Mutating a Minibinder Against 8-oxo-dGTP Diphosphatase

The target is 8-oxo-dGTP diphosphatase from Actinomycetes, and the binder is a minibinder of 91 residues.

Target sequence: MPTREEPAGPGLVVAAAVFRAGRLLAAQRSYPPALRGQWELPGGKVEPGEEPVAGLARELREELGLAIRIGEEVRPPDAGEKPGWPILGGRRMRVWLAAPLSEATPGDDHLAVRWVGPGEWQELAWLAPNVPIVAAAFAQQPPGGG

Starting binder sequence: MIKMYEKQIKVTSDEALELFDILREKAKKNGLSIRESLGSMMIRNDGYLLFMFVDDDILYVYIIKTNDGRFKLFSNIKSFRDLFEFLIDFV

Folding the sequences together gives this model.
Amino acid sequence: MPTREEPAGPGLVVAAAVFRAGRLLAAQRSYPPALRGQWELPGGKVEPGEEPVAGLARELREELGLAIRIGEEVRPPDAGEKPGWPILGGRRMRVWLAAPLSEATPGDDHLAVRWVGPGEWQELAWLAPNVPIVAAAFAQQPPGGG
Amino acid sequence: MIKMYEKQIKVTSDEALELFDILREKAKKNGLSIRESLGSMMIRNDGYLLFMFVDDDILYVYIIKTNDGRFKLFSNIKSFRDLFEFLIDFV
Repeated sequence: MPTREEPAGPGLVVAAAVFRAGRLLAAQRSYPPALRGQWELPGGKVEPGEEPVAGLARELREELGLAIRIGEEVRPPDAGEKPGWPILGGRRMRVWLAAPLSEATPGDDHLAVRWVGPGEWQELAWLAPNVPIVAAAFAQQPPGGG
Repeated sequence: MIKMYEKQIKVTSDEALELFDILREKAKKNGLSIRESLGSMMIRNDGYLLFMFVDDDILYVYIIKTNDGRFKLFSNIKSFRDLFEFLIDFV
């Protein structure tokens, strides 16, 4: 029986708040039809036995060809005993600040990518549970990023 | 600096729908920016962003302020009825 903090469960999702010069990387979903055109923090599901941050690095490379330097985790304000942020479907998503080490190019999962500043990110049609996370990520961004 | 306040409250479908309907009407009447999508609602003005979504039987409510720590009242909310009353006065 795994410990209460298992590296991978069927419901764990990871994502990156990638900042470049104070601007956040947003990725526009290509599917499913109900979510097409909505924006999200790039990431994906962690594989069984995989470390969360290793899964995050893998997903960003697979989806965007993007290498990243992973920084601090972005935690909910009431960081209780459950890790990560609630998202749809009863799942949790853990999010880390990150810096790009390469260019981001959308693959089949995304229509586009965009770098958005603190004064404009709210204008994007975000996948709903990402909204509070993006707000927290901008607040946690180091001073040089802003 | 930006402060974020969070509540998660158990809610029935009827309760969530009633809350969303009332807040939508109030935001419209008060000229606030409102956006809805997939069981969620965002309301904002110059002083705050209010964001809510429902998943299963849980209502998630986030209040994000751009400058100050004025929301002591939100921290004591423990029931949907109290949250409802707070939000309809807040918006």

Every structure and every binding effect described here is computed from structural models; none has been measured.

The first mutant carries a single change, Ser40Met. Ser40 lies on the binder's third strand, where it only grazes the target's Ala128. Measured against the starting design, which serves as the first running best, the modelled interface deteriorates. Met40 does rest against Ala128, but elsewhere Arg35 loses its hydrogen bond to the backbone of the target's Glu123, and Met42 loses its contact with Val131. The larger side chain probably gains its contact at its neighbours' expense. The starting design remains the running best.

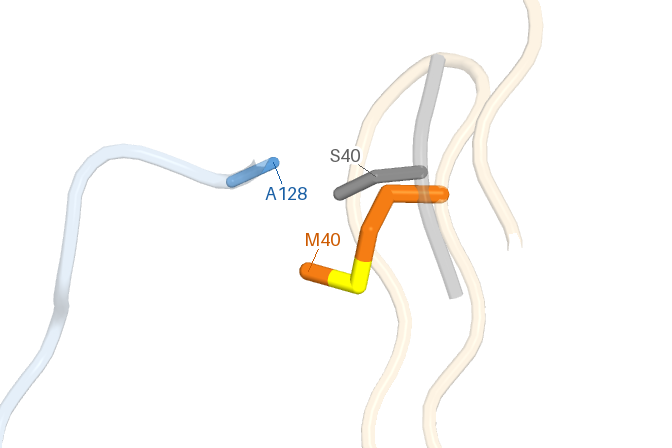
The Ser40Met change beside the target's Ala128, with the old side chain in gray, the new one in orange and the target in blue. The close-ups each come from a single predicted structure, whose polar contacts are dashed; only those that persist from model to model count as bonds in the text.

The second mutant is Met4Lys/Arg35Tyr/Phe51Leu. Met4, on the first strand, sits among the target's Pro77, Trp85, Pro132, Ala135 and Ala136. Arg35, on the second, hydrogen-bonds to the backbone of Glu123 and Leu124. Phe51, on the fourth, covers Ala128, Val131 and Pro132. Together the three changes are predicted to impair binding severely, and the model gives no reliable placement for the mutant, so its new contacts cannot be read. Lys4 would bring a positive charge into a largely nonpolar setting, a likely part of the problem, though the changes are not separated. The starting design is kept.

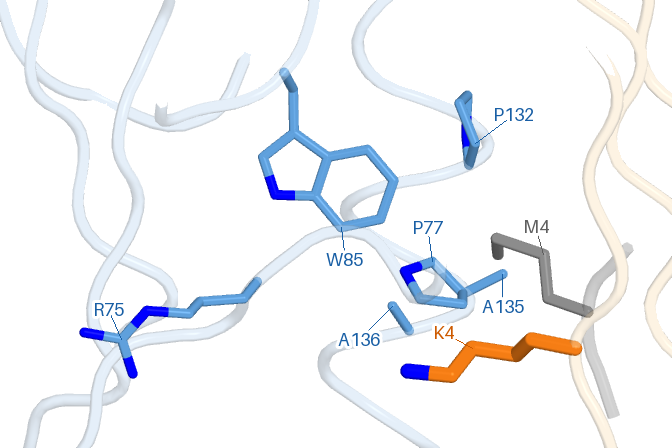
The Met4Lys change, shown with the target's Pro77, Trp85, Pro132, Ala135 and Ala136.

Ser37Val/Asp55Ala/Ile64Phe comes next. Ser37, on the second strand, has no steady contact with the target. Asp55, on the fourth, touches Leu88 and hydrogen-bonds to the backbone of Gly89 and Gly90. Ile64, on the fifth, rests on Ala135. Predicted affinity decreases, and again the mutant's pose is too uncertain to interpret. Ala55 has no polar group in its side chain to replace the hydrogen bonds of Asp55, which may explain some of the loss. None of the three changes is carried forward.

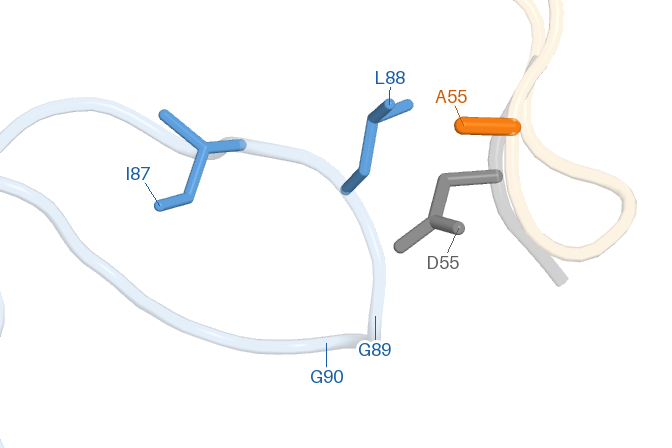
The Asp55Ala change, shown with the target's Ile87, Leu88, Gly89 and Gly90.

The mutant Phe53Asn/Tyr60Val alters two aromatic residues. Phe53, on the fourth strand, packs against the target's Leu88 and Pro129, while Tyr60, on the fifth, lies against Pro86. Computed binding goes down by a large margin, with no trustworthy pose for the pair. Both replacements are smaller than the rings they displace, and Asn is also polar, so lost nonpolar contact is a reasonable inference. The starting design still leads.

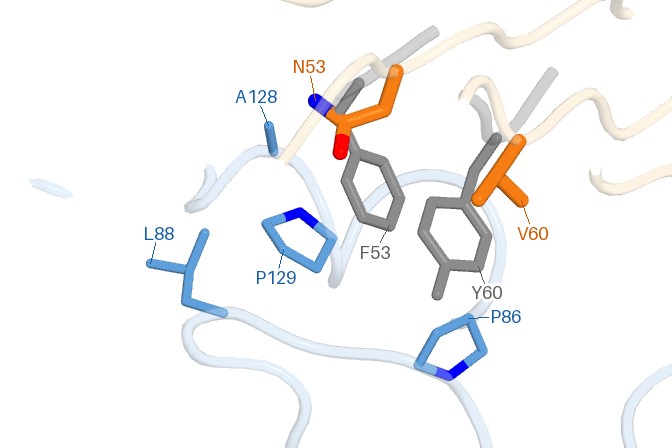
The Phe53Asn and Tyr60Val changes, shown with the target's Pro86, Leu88, Ala128 and Pro129.

In Arg44Glu/Tyr62Phe, one change reverses a charge and the other removes a hydroxyl group. Arg44, on the third strand, hydrogen-bonds to the target's Gln122; Tyr62, on the fifth, packs on Trp85 and Pro132. The double mutant is predicted to be damaging. Glu44 hardly meets Gln122, and Phe62 keeps Pro132 but not Trp85. Arg35 and Phe53 pick up contacts with Gln122 and Ala128, yet Arg35 loses its hydrogen bonds to the backbone of Glu123 and Leu124, and Met4 loses Ala135. Those losses probably outweigh the gains, but the two changes cannot be judged separately. Neither is kept.

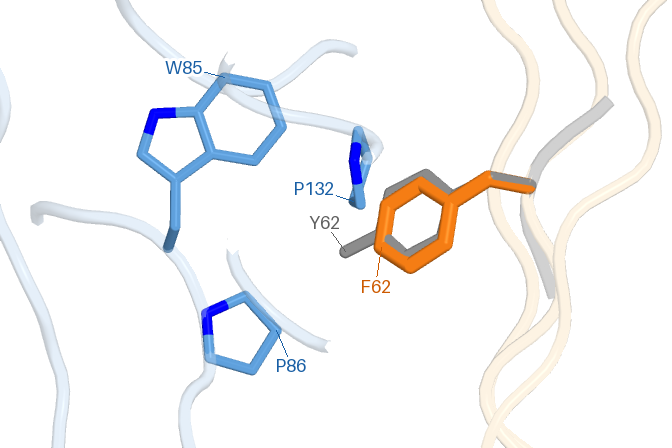
The Tyr62Phe change, shown with the target's Trp85, Pro86 and Pro132.

Leu49Gln/Tyr62Thr places polar side chains at two contact positions. Leu49, on the fourth strand, packs on Gln122, and Tyr62 has the Trp85 and Pro132 contacts already described. The modelled interface deteriorates greatly, and the mutant has no dependable pose. Thr62 is much smaller than Tyr and has no aromatic ring, so it is unlikely to cover the same surface. The running best is unchanged.

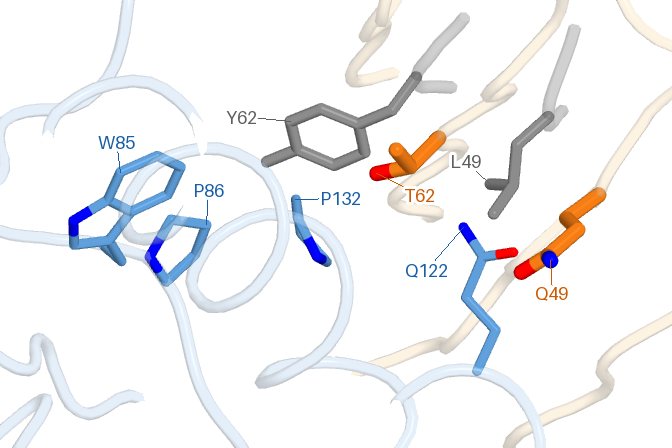
The Leu49Gln and Tyr62Thr changes, shown with the target's Trp85, Pro86, Gln122 and Pro132.

Tyr62Leu tests the same position alone, replacing the ring that meets Trp85 and Pro132 with a smaller nonpolar side chain. Binding is predicted to be impaired. The binder shifts on the target, and Leu62 now touches Pro86 instead. Ile2 loses Ala139, and Met4 loses Pro132 and Ala135. Because this is the only change, the loss can be assigned to it: nonpolar character alone does not seem to replace the larger aromatic side chain. Tyr62 stays.

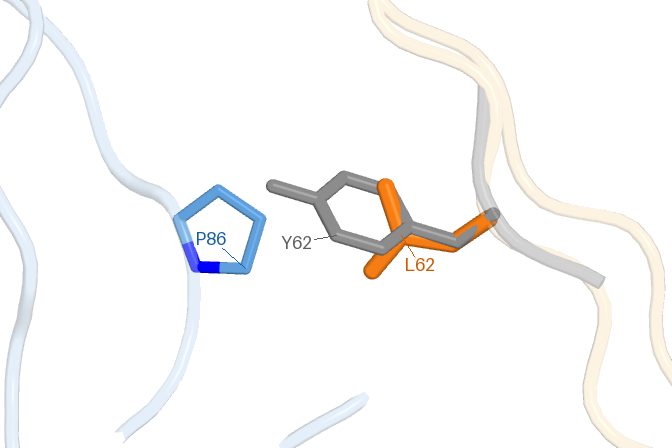
The Tyr62Leu change, with the old binder laid onto the new pose, beside the target's Pro86.

The next mutant, Arg44Ile/Asp55Lys, removes one charge and reverses another. Arg44 hydrogen-bonds to Gln122, and Asp55 combines its contact with Leu88 with hydrogen bonds to the backbone of Gly89 and Gly90. The pair is predicted to be highly damaging, and no clear pose emerges. Ile44 cannot hydrogen-bond through its side chain, a plausible contributor, though the effect of Lys55 is mixed in with it. Both original residues remain.

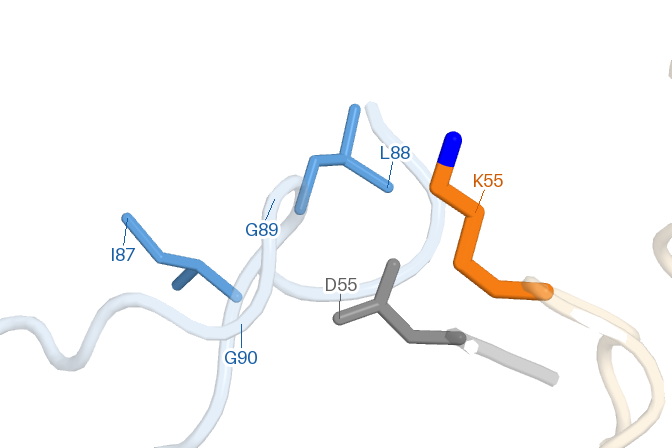
The Asp55Lys change, shown with the target's Ile87, Leu88, Gly89 and Gly90.

Arg44Ala/Leu49Asn concerns two residues that both meet Gln122, Arg44 by a hydrogen bond and Leu49 by packing. Predicted affinity decreases sharply, and the modelled placement is not reliable. Ala44 is short and nonpolar, so it probably cannot reproduce the reach or the hydrogen bond of Arg, but the share owed to Asn49 is unknown. The starting design is still the running best.

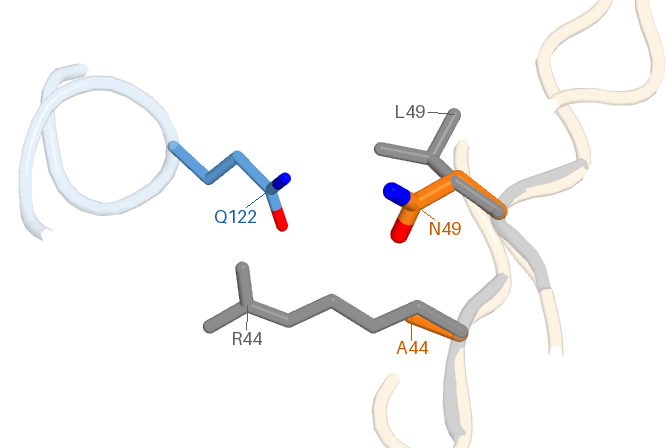
The Arg44Ala and Leu49Asn changes, laid onto the earlier design's pose beside the target's Gln122.

Met42Gln/Phe53Met changes a third-strand residue that packs on Val131 and a fourth-strand residue that packs on Leu88 and Pro129. This time computed binding goes up. Gln42 keeps its contact with Val131, and Met53 holds Leu88 and Pro129 while adding Pro86. Arg35 loses its hydrogen bond to the backbone of Glu123. The broader contact of the slimmer, ringless Met53 may help, although this mutant does not show which change matters more. Both are carried forward, and the double mutant becomes the running best.

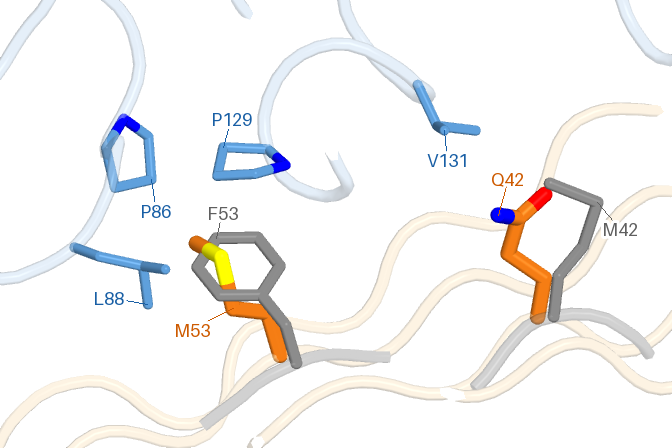
The Met42Gln and Phe53Met changes, shown with the target's Pro86, Leu88, Pro129 and Val131.

On this background, Met4Ile replaces one nonpolar side chain with another. Met4 touches Pro77, Trp85, Pro132, Ala135 and Ala136. The change is predicted to be advantageous. Ile4 keeps Pro77, Ala135 and Ala136 but gives up Trp85 and Pro132, and Arg44 no longer packs on Gln122. With fewer contacts listed, the improvement has no evident explanation in them. Ile4 joins Gln42 and Met53 in the new running best.

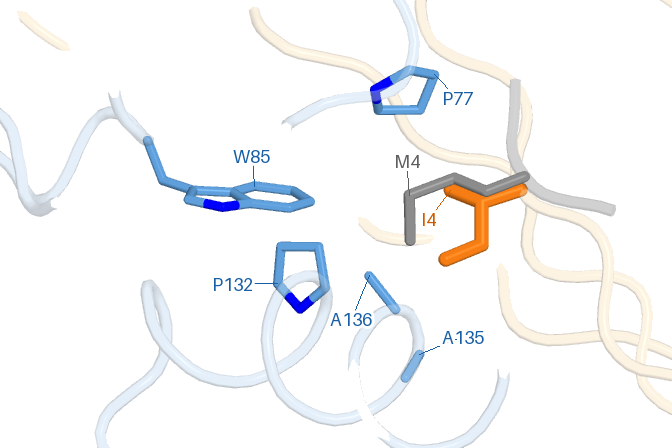
The Met4Ile change, shown with the target's Pro77, Trp85, Pro132, Ala135 and Ala136.

Leu49Tyr is tried alone. In the running best, Leu49 makes only light contact with Trp121, Gln122 and Val131. The change is predicted to be tolerated, with binding about the same. Tyr49 packs more firmly on Trp121 and Gln122, as its larger aromatic side chain might suggest, but the added contact brings no clear gain. Leu49 therefore stays in the running best.

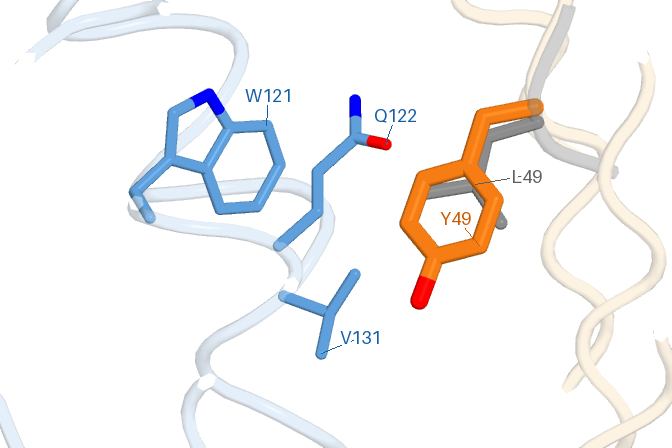
The Leu49Tyr change, shown with the target's Trp121, Gln122 and Val131.

Met53Phe restores the starting residue at a position where Met packs on Pro86, Leu88 and Pro129. Binding is predicted to be strongly impaired. Phe53 retains only Pro129; Glu6 loses a hydrogen bond to the backbone of Asp78, and Gln42 loses Val131. As a single change, this isolates the preference for Met53 over Phe53 on the present background. The bulkier ring probably fits less well here than the slimmer Met. Met53 is retained.

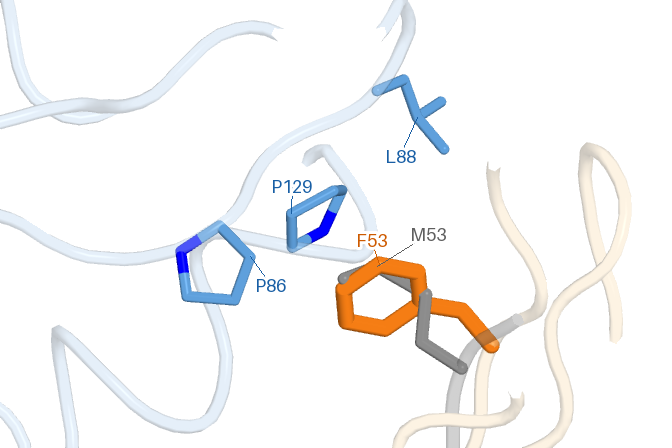
The Met53Phe change, shown with the target's Pro86, Leu88 and Pro129.

Met53Phe/Tyr62Leu joins two changes that have each been seen alone. Met53 touches Pro86, Leu88 and Pro129, and Tyr62 touches Trp85 and Pro132. Computed binding falls steeply, and the model finds no convincing pose. The result agrees with the separate predictions for the two changes, and the loss of the Tyr62 ring is a likely contributor. The running best does not change.

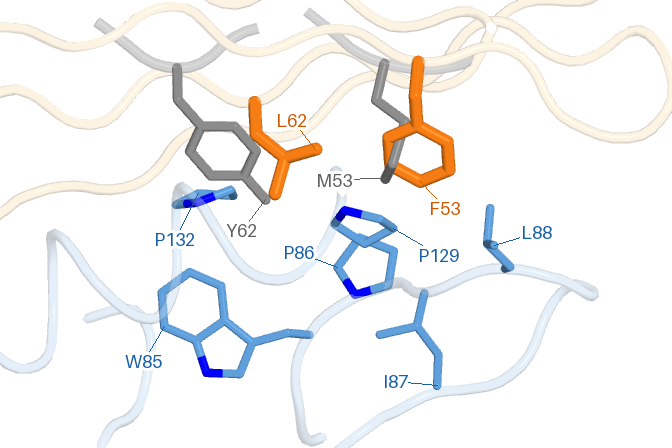
The Met53Phe and Tyr62Leu changes, shown with the target's Trp85, Pro86, Ile87, Leu88, Pro129 and Pro132.

In Asp55Leu/Ile64Val, Asp55 again supplies the contact with Leu88 and the hydrogen bonds to the backbone of Gly89 and Gly90, while Ile64 packs on Ala135. The modelled interface deteriorates markedly. Leu55 packs on Pro86 and Ile87, Val64 only skims Ala135, and Met53 loses Pro86 and Leu88. A nonpolar Leu cannot replace the hydrogen bonds of Asp55, which probably costs more than its new packing returns. Asp55 and Ile64 are kept.

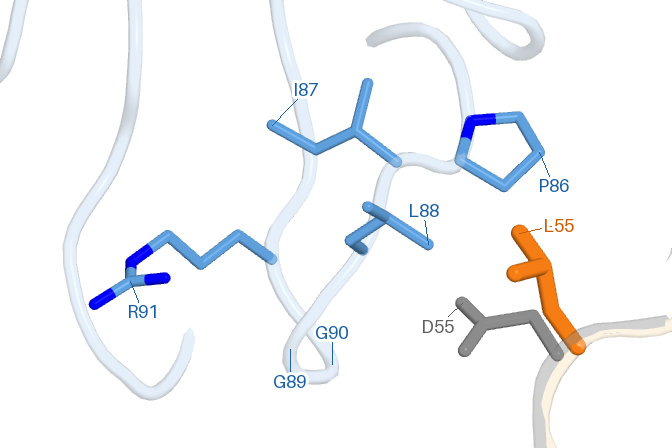
The Asp55Leu change, shown with the target's Pro86, Ile87, Leu88, Gly89, Gly90 and Arg91.

Ser40Asn/Ile64Leu pairs a position that only brushes Ala128 with one that packs on Ala135. The double mutant is predicted to be very damaging. Yet Asn40 now packs on Ala128, Leu64 still packs on Ala135, and Arg44 gains packing on Gln122. These contacts do not account for the loss, and the two changes are not separated. Neither is adopted.

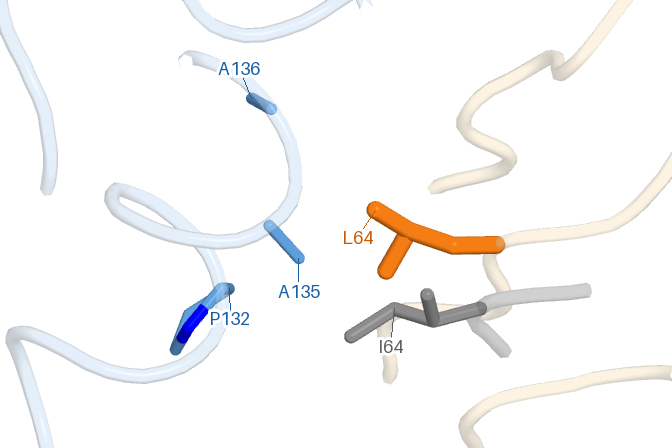
The Ile64Leu change, shown with the target's Pro132, Ala135 and Ala136.

Ile4Met/Phe51Met returns position 4 to its starting residue and alters a ring that packs on Ala128, Val131 and Pro132. Ile4 itself touches Pro77, Ala135 and Ala136. Predicted affinity drops heavily. Met4 regains Trp85 and Pro132 but loses Ala135, while Met51 keeps only Ala128. The missing contact between residue 51 and Val131 may matter, though the changes act together. Ile4 and Phe51 remain.

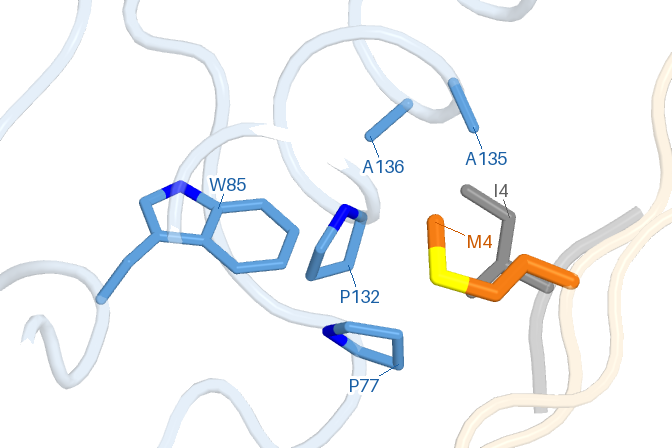
The Ile4Met change, shown with the target's Pro77, Trp85, Pro132, Ala135 and Ala136.

Asn45Ser/Leu49Tyr/Phe51Val combines a third-strand residue that has no steady target contact with two fourth-strand residues. Leu49 lightly touches Trp121, Gln122 and Val131; Phe51 packs on Ala128, Val131 and Pro132. The triple mutant is predicted to improve binding. Ser45 still makes no steady contact, Tyr49 packs on all three of its neighbours, and Val51 keeps Ala128 and Val131. Gln42 gains a hydrogen bond to the backbone of Trp126, Arg35 packs on Ala125, and Ile2 on Ala135, while Glu6 loses its contacts with Pro77 and Asp78 and Gln42 loses Val131. The smaller Val51 may leave room for Tyr49, but the credit belongs to the set. All three changes enter the running best.

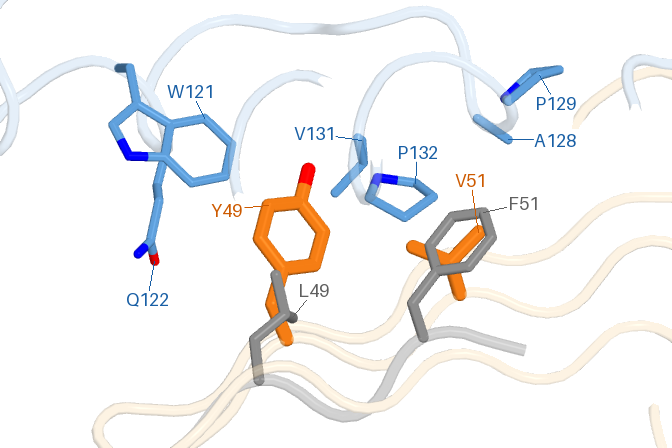
The Leu49Tyr and Phe51Val changes, shown with the target's Trp121, Gln122, Ala128, Pro129, Val131 and Pro132.

This triple mutant is the best design overall. It differs from the start by Met4Ile, Met42Gln, Asn45Ser, Leu49Tyr, Phe51Val and Phe53Met, and its predicted affinity is far higher.

Best binder sequence: MIKIYEKQIKVTSDEALELFDILREKAKKNGLSIRESLGSMQIRSDGYYLVMMVDDDILYVYIIKTNDGRFKLFSNIKSFRDLFEFLIDFV

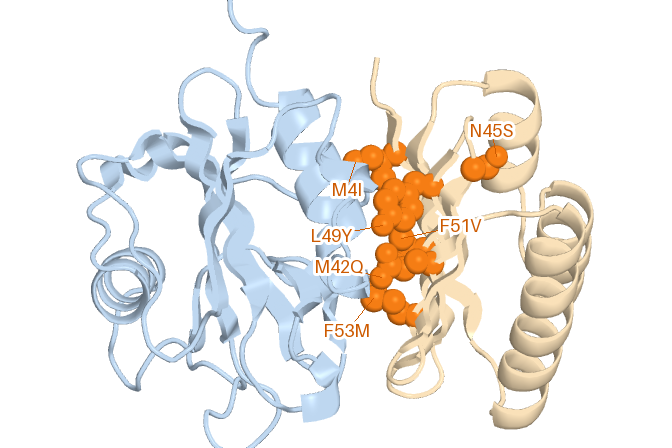
The whole complex, with the target in pale blue, the binder in pale orange and the side chains that differ from the start as orange spheres.

What this target wants, as far as the predictions show, is a mostly nonpolar binder face with a few well-placed polar side chains. At position 4 they favor Ile, which meets Pro77, Ala135 and Ala136; Lys fares badly, though only in company. At position 53, Met is favored over Phe in the improved background. Tyr62 is best left alone beside Trp85 and Pro132: Leu weakens predicted binding by itself, and Phe and Thr appear only in losing combinations. Tyr60, against Pro86, is also worth keeping, on thinner evidence.

Positions 49 and 51 are best considered together. Tyr49 alone is neutral, but with Val51 and Ser45 it belongs to a predicted improvement, while Gln or Asn at 49 and Leu or Met at 51 occur only in mutants that lose.

Among the polar positions, Asp55 serves the backbone of Gly89 and Gly90, and Ala, Lys and Leu all accompany losses there. Arg44, which meets Gln122, has the same history with Glu, Ile and Ala. Arg35 and Gln42 both hydrogen-bond to the backbone of Trp126 in the best design, so they merit keeping, though neither is tested alone. Ile64 also seems worth preserving, since Phe, Val and Leu all appear in weaker mutants.

The predictions advise against enlarging Ser40 to Met, against placing charge among the prolines and alanines around position 4, and against trading Asp55's hydrogen bonds for nonpolar packing. They also warn against counting contacts: Ile4 improves the prediction with fewer, and Tyr49 alone gains little from more.